A phenylalanine on one helix of the target, a DUF4326 domain-containing protein, lay amid a binding site bordered by charged side chains. A 65-residue minibinder covered this site with its second and third helices and the loop between them. All structures and outcomes described here were computed, not measured.

Target sequence: MRLPIRIQRRRARGWRMPAHTKYVGRGSLYGNPYRVARSARELEEGGELVVASADEAVARYREWIEQTREGRFVASCAARNLWGLDLACWCKLDQPCHADVLLEIANPRGEDEFKNRYYRMWDRE

Starting binder sequence: MSEEEKKEIIKKFKKAAKSIKEFIRKMGDKDLSDLEKSRLEDIVFVLEDFDKSDIIRDFVFDKLQ

Predicted structure:
């Protein structure tokens, strides 16, 4: 049984969402509130949610997940709902994506794999 | 909100989740996009499962007040 991976959702005709795959991009419960500016002007004018790079967007998502009440809610949902699923977003596979953060949350590694999951094991009664 | 009131809300949310799952099943034979289905499944998950996590449950009940 292989570890879950990122899937790039594509616009190409005939592309279909694979089985056992969850969309986690913009518009879903798991979407990154931060997005990369499309131009230097947008970066200057776009406000706090518009960032300069994919690396920054992912870093900001990780902070949001860890430090905000809304982000912790999303992380708890991910820990309970996304285990073992491939995660689809529009991001190219060679670029950083918030789906990488979600994969970490949903599929903990090492000796914590059976004992702890983000928000799931410690959040149970 | 009293604990009895919270228990009633949990029951109502689970009923709503069941109805939405039935809708997805019926529309899946007709025409839901994968994004529309994904959005509905997110809602179903929260309605159905929120009471099994203290973080999720508390967040939901805080939003209801």
């Amino acid at each position: 049984m292989r570890l879950p991976i990122r899937i790039q959702r594509r616009r190409a005709r005939g592309w279909r969402m694979p089985a056992h795959t969850k969309y986690v991009g913009r518009g879903s419960l798991y979407g990154n509130p931060y997005r990369v500016a499309r131009s230097a002007r947008e970066l200057e004018e776009g406000g706090e949610l518009v960032v300069a790079s994919a690396d920054e967007a992912v870093a900001r998502y990780r902070e949001w997940i860890e430090q905000t009440r809304e982000g912790r809610f999303v992380a708890s949902c991910a820990a309970r709902n996304l285990w073992g699923l491939d995660l689809a977003c529009w991001c190219k596979l060679d670029q950083p994506c918030h789906a990488d953060v979600l994969l970490e949350i949903a599929n903990p590694r090492g000796e914590d794999e059976f004992k702890n999951r983000y928000y799931r094991m410690w959040d149970r009664e | 909100m009293s604990e009895e009131e919270k228990k009633e809300i949990i029951k109502k949310f689970k009923k709503a989740a069941k109805s939405i799952k039935e809708f997805i099943r019926k529309m899946g034979d007709k025409d839901l996009s994968d994004l529309e289905k994904s959005r509905l499944e997110d809602i179903v998950f929260v309605l159905e499962d929120f009471d099994k996590s203290d973080i999720i449950r508390d967040f939901v009940f805080d939003k209801l007040q």

Each round mutated the template, meaning the best design up to that point.

## Round 1

Binder helix 3 received Asp54→Ser, Ile56→Val and Asp58→Ser. Asp54 had made a backbone hydrogen bond to the like-charged target Asp123, Ile56 had touched target Phe73, Ser76 and Cys77, and Asp58 had grazed target Arg69.

Predicted binding was much weaker, and the template was kept. Ser58 hydrogen-bonded to Arg69, but Ser54 had no lasting contact and Val56 reached only Phe73. Reduced packing at position 56 may have contributed.

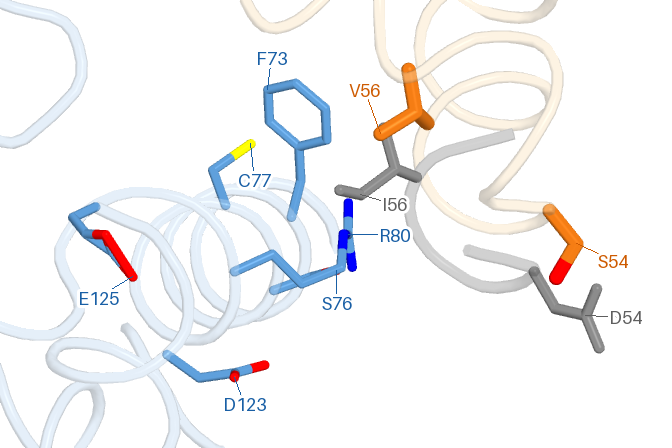
Ile56→Val and Asp54→Ser near target Phe73, Cys77 and Asp123, with old side chains gray, new ones orange and target residues blue. Dashes in these pictures mark polar contacts in a single prediction; some don't hold up in repeat predictions, and the text doesn't count them.

## Round 2

Ser53→Asn altered a binder loop residue that had hydrogen-bonded to target Asp123.

The mutation was predicted to be highly damaging and was dropped. The variant could not be placed reliably on the target, so no contacts were available to explain the loss.

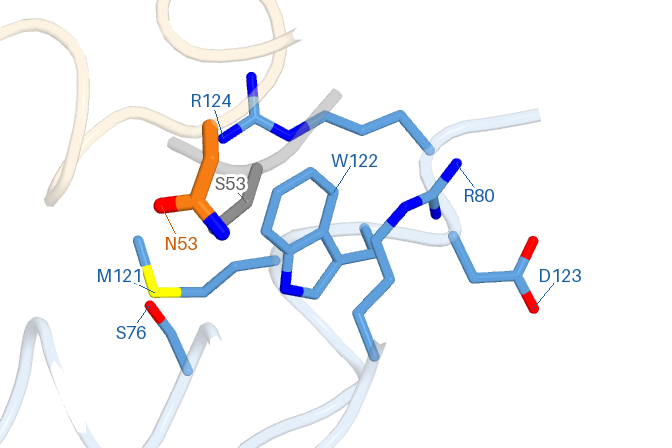
Ser53→Asn near target Ser76, Trp122 and Asp123.

## Round 3

Ser53→Asn was combined with Phe50→Met and Asp54→Lys. Binder Phe50 had made no persistent target contact, while Ser53 and the backbone of Asp54 had hydrogen-bonded to target Asp123.

The variant outperformed the template in silico and replaced it. Asn53 hydrogen-bonded to target Ser76, Asn53 and Lys54 rested against Asp123, and Met50 stayed out of contact. Removing a negative charge beside Asp123 may have helped. Since Asn53 alone had fared badly, its effect apparently depended on the accompanying mutations.

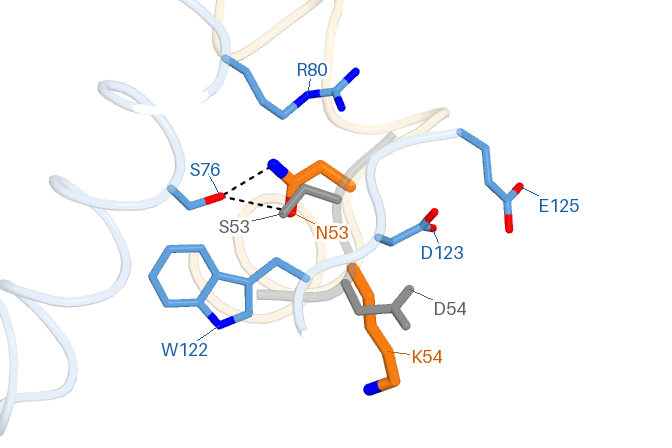
Ser53→Asn and Asp54→Lys near target Ser76, Arg80 and Asp123.

## Round 4

Phe59→Trp enlarged a ring in binder helix 3 that had lain against target Arg69, Glu70 and Phe73.

Predicted affinity decreased, so Phe59 stayed. Tryptophan retained only the Phe73 contact, suggesting that the larger ring fitted poorly along this target helix.

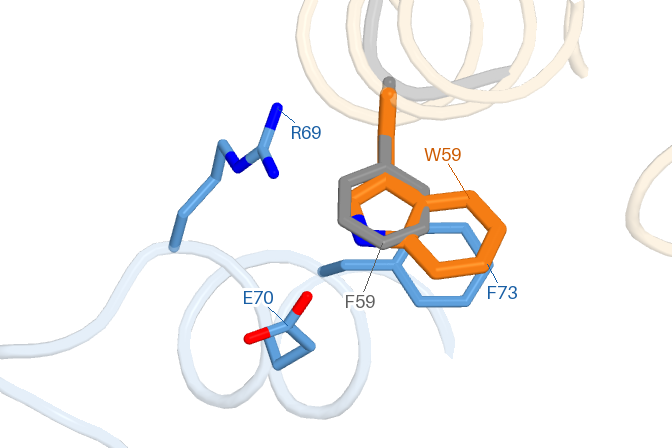
Phe59→Trp beside target Arg69, Glu70 and Phe73.

## Round 5

Binder helix 2 received Leu35→Val and Ser38→Phe. Leu35 had touched target Tyr23, Gly27 and Ser28, and Ser38 had hydrogen-bonded to target Lys22 and the Tyr23 backbone.

The pair was predicted to destabilize the complex severely and was discarded. No dependable binding arrangement emerged. A phenyl ring cannot replace serine's side-chain hydrogen bonds and may have crowded the site, although the shorter Val35 could also have been responsible.

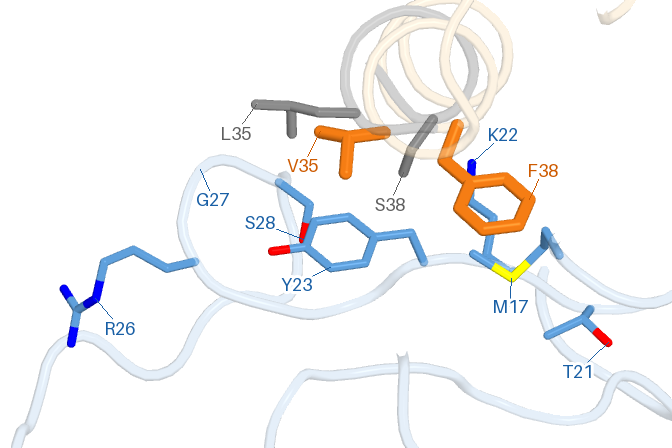
Ser38→Phe and Leu35→Val, laid onto the template's pose, near target Lys22, Tyr23 and Gly27.

## Round 6

Glu41→Arg and Asp62→Pro replaced binder residues that had formed salt bridges with target Lys22 and Arg69, respectively.

This variant underperformed by a wide margin in silico and was set aside. Its position on the target was uncertain. Arginine may have repelled Lys22, while proline removed a complementary charge and could have distorted helix 3.

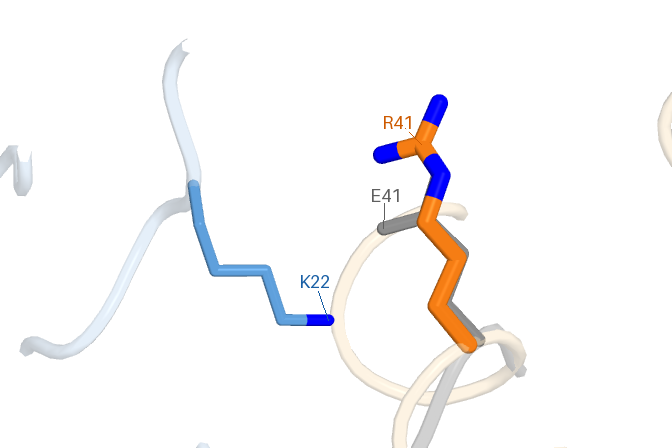
Glu41→Arg, superimposed on the template's pose, beside target Lys22.

## Round 7

Ser38→Asn was made alone. The binder's serine had touched target Tyr23 and hydrogen-bonded to its backbone and to target Lys22.

Predicted binding was stronger, and Asn38 entered the template. It engaged the same partners, though without the hydrogen bond from its own backbone to Lys22. The amide may have offered better geometry, but the contacts alone did not explain the gain.

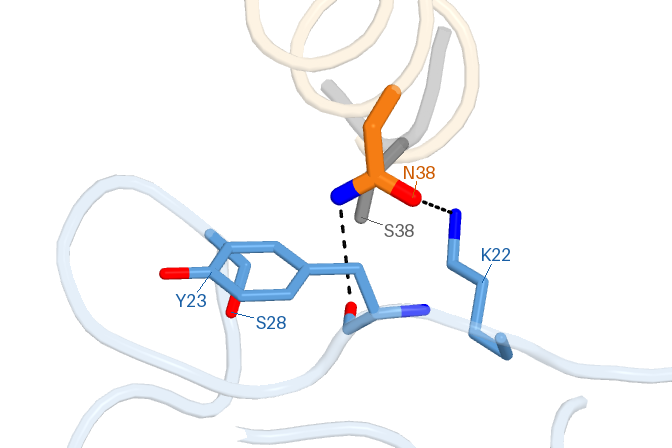
Ser38→Asn beside target Lys22, Tyr23 and Ser28.

## Round 8

Asp42→Ser, Ile55→Val and Ile56→Val shortened three binder side chains. Asp42 had formed a salt bridge with target Lys22 and a hydrogen bond to the target's Leu29 backbone. Ile55 had touched target Ser76 and Met121, and Ile56 target Phe73 and Cys77.

Predicted affinity decreased sharply, leaving the template unchanged. The variant had no well-defined placement, plausibly because it gave up both charge pairing and nonpolar bulk.

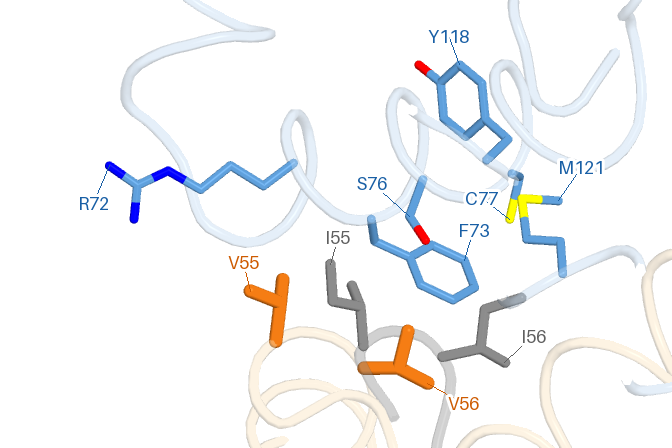
Ile55→Val and Ile56→Val near target Phe73, Ser76, Cys77 and Met121.

## Round 9

Lys54→Asp was paired with Ile56→Met. In this template, Lys54 had no stable target partner, and Ile56 lay against target Phe73 and Cys77.

The combination was predicted to be damaging and was not retained. Met56 kept the isoleucine's partners. Binder Lys63 gained a salt bridge to target Glu70, while binder Arg57 lost its bridge to target Asp123, perhaps because a negative charge had returned nearby.

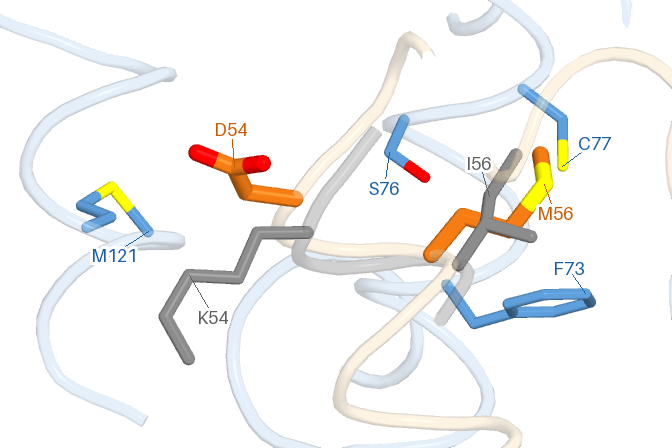
Ile56→Met and Lys54→Asp near target Phe73, Cys77 and Met121.

## Round 10

Asn53→Ser accompanied Ile56→Met. Binder Asn53 had hydrogen-bonded to target Ser76 and touched target Arg80, while Ile56 had contacted target Phe73 and Cys77.

Predicted binding was far weaker, and the template stood. Met56 again preserved those contacts, but Ser53 only skimmed the target and binder Ile55 lost contact with Ser76. A looser loop was a possible cause.

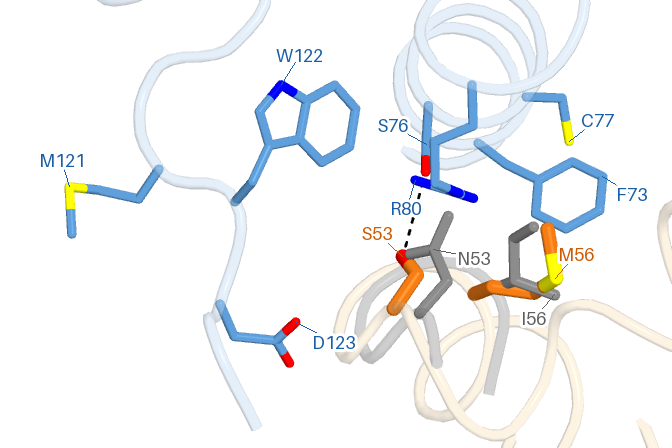
Asn53→Ser and Ile56→Met near target Phe73, Ser76 and Arg80.

## Round 11

The binder received Asn38→Gln, Ile56→Ala and Asp62→Leu. Asn38 had hydrogen-bonded to target Lys22 and Tyr23, Ile56 had touched target Phe73 and Cys77, and Asp62 had formed a salt bridge with target Arg69.

The variant underperformed in silico and was dropped. Gln38 lost the Lys22 hydrogen bond, Ala56 no longer reached Cys77, and Leu62 touched Arg69 without pairing charges. Salt bridges to target Arg9 and Asp123 also disappeared, though one to Glu70 formed. Any of these losses could have mattered.

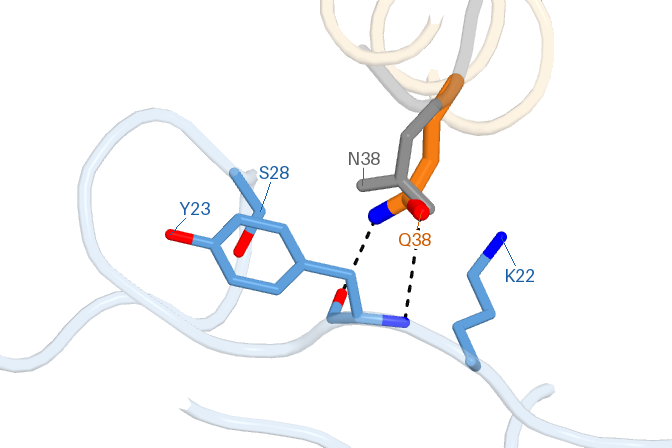
Asn38→Gln beside target Lys22, Tyr23 and Ser28.

## Round 12

Asn38→Ser was combined with Asp49→Asn. Binder Asn38 had engaged target Lys22 and Tyr23, and Asp49 had formed a salt bridge with target Arg80.

The pair was predicted to be tolerated, with little net change, and the template remained. Ser38 resumed its earlier hydrogen bonds, Asn49 lay against target Trp122, and binder Asn53 released target Ser76 and Arg80. Given round 7, a benefit from Asn49 may have offset a cost from Ser38.

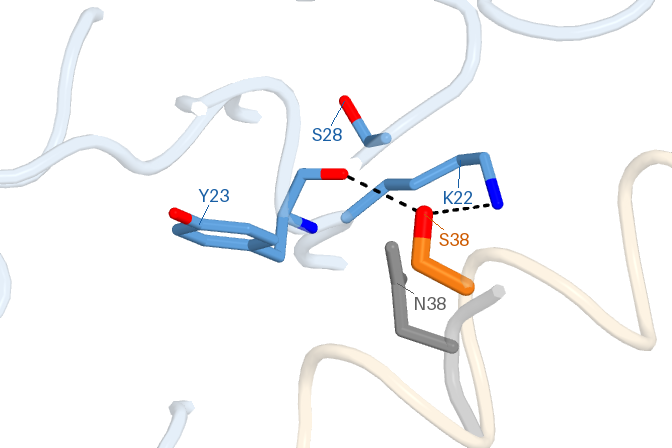
Asn38→Ser beside target Lys22, Tyr23 and Ser28.

## Round 13

Phe45→Tyr and Ile55→Val were made together. Binder Phe45 had rested against target Cys77, Arg80 and Asn81, and Ile55 against target Ser76 and Met121.

A large decrease in predicted affinity ruled the pair out. Tyr45 kept only Asn81, while Val55 exchanged Met121 for target Trp122. The added hydroxyl may have displaced the ring, though its effect was not isolated.

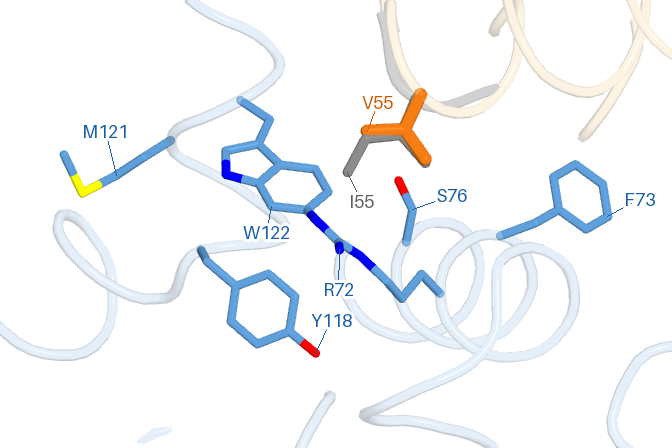
Ile55→Val near target Ser76, Met121 and Trp122.

## Round 14

Asp49→Asn was paired with Ile56→Met. Binder Asp49 had formed a salt bridge with target Arg80, and Ile56 had touched target Phe73 and Cys77.

The combination was predicted to be advantageous and became the template. Met56 kept the isoleucine's partners, and target Trp122 now touched binder Phe45, Asn49, Lys52 and Met56. This enclosure of the tryptophan may have outweighed the lost salt bridge and the lost hydrogen bond from binder Asn53 to target Ser76. Neither mutation was tested alone.

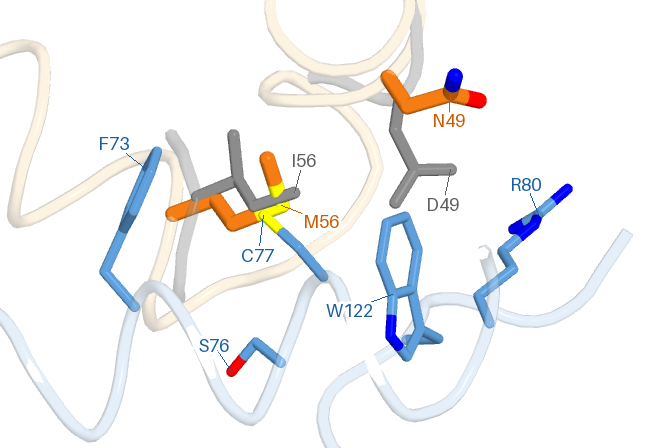
Ile56→Met and Asp49→Asn near target Phe73, Arg80 and Trp122.

## Round 15

The binder received Asn38→Phe, Lys52→Leu and Phe59→His. Asn38 had hydrogen-bonded to target Lys22 and Tyr23. Lys52, near the like-charged target Arg80, had touched target Trp122 and shared a backbone hydrogen bond with Asp123. Phe59 had contacted target Arg69, Glu70 and Phe73.

The set was predicted to destabilize the complex greatly and was rejected. No reliable pose was obtained. Bulk at position 38, as in round 5, and a more polar ring at 59 were plausible causes.

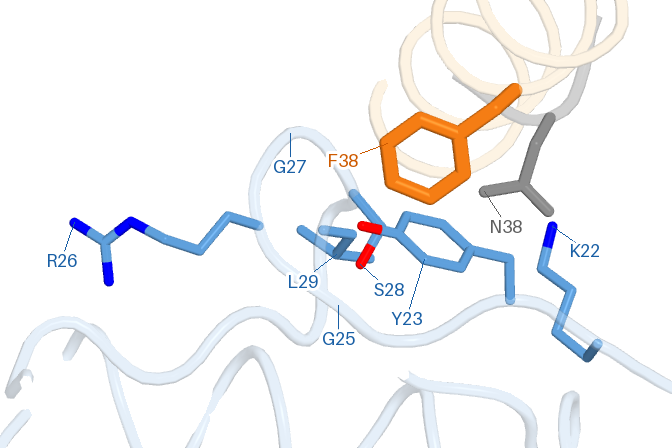
Asn38→Phe, overlaid on the template's pose, near target Lys22, Tyr23 and Ser28.

## Round 16

Val60→Ser changed a residue in binder helix 3 that had touched target Phe73.

Predicted binding was much weaker, so Val60 was retained. The variant's placement was unresolved. A small polar side chain probably weakened the hydrophobic cluster around Phe73, or the helix itself.

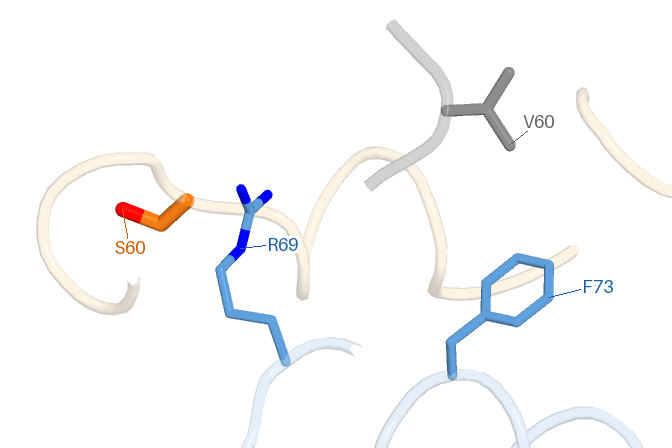
Val60→Ser, laid onto the template's pose, near target Arg69 and Phe73.

## Round 17

Phe45→Ile removed a binder ring that had contacted target Cys77, Arg80, Asn81 and Trp122.

The mutation was predicted to be strongly damaging and was not kept. Ile45 only brushed target Tyr30, Cys77 and Asn81, and binder Val60 lost contact with target Phe73. The shorter, branched side chain apparently could not fill the ring's space.

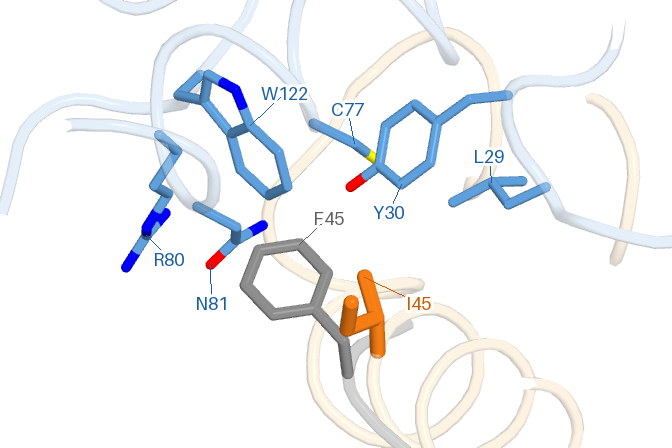
Phe45→Ile near target Tyr30, Cys77, Arg80, Asn81 and Trp122.

## Final design

The best design came from round 14 and far outperformed the starting binder in silico, with a confidently predicted interface. It carried Ser38→Asn, Asp49→Asn, Phe50→Met, Ser53→Asn, Asp54→Lys and Ile56→Met.

Final binder sequence: MSEEEKKEIIKKFKKAAKSIKEFIRKMGDKDLSDLEKNRLEDIVFVLENMDKNKIMRDFVFDKLQ

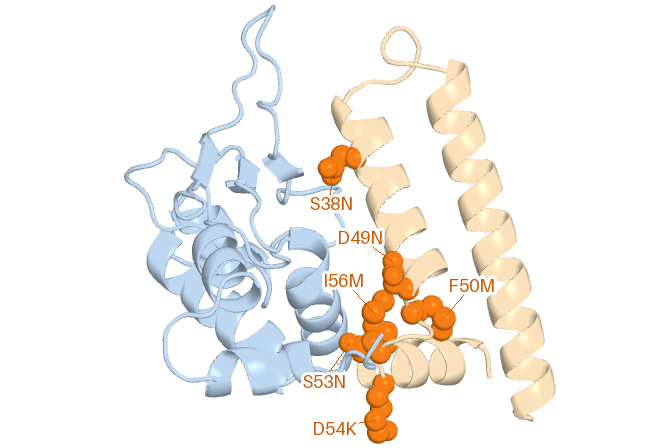
The final complex, with the target pale blue, the binder pale orange and side chains that differ from the start as orange spheres.

## What the predictions favored

The predictions favored a closely fitted nonpolar surface over target Phe73, Cys77 and Trp122. Single mutations supported phenylalanine at binder positions 45 and 59 and valine at 60. Binder Val46, Ile55 and Met56 completed this surface, with Met56 favored only alongside Asn49.

Around it, the preferred binder residues were polar. Asn38 hydrogen-bonded to target Lys22 and Tyr23, while Asp34, Asp42 and Asp62 paired with target Arg9, Lys22 and Arg69, respectively, and Arg57 with target Asp123. None of these salt bridges was tested in isolation. Binder Asn53 was favored in the company of Met50 and Lys54, but not alone.

The predictions argued most directly against isoleucine at binder position 45, tryptophan at 59 and serine at 60. Combined mutations also suggested avoiding shorter side chains at 55 and 56, a bulky ring at 38, a return to aspartate at 54, and loss of the acidic residues facing target Lys22 and Arg69.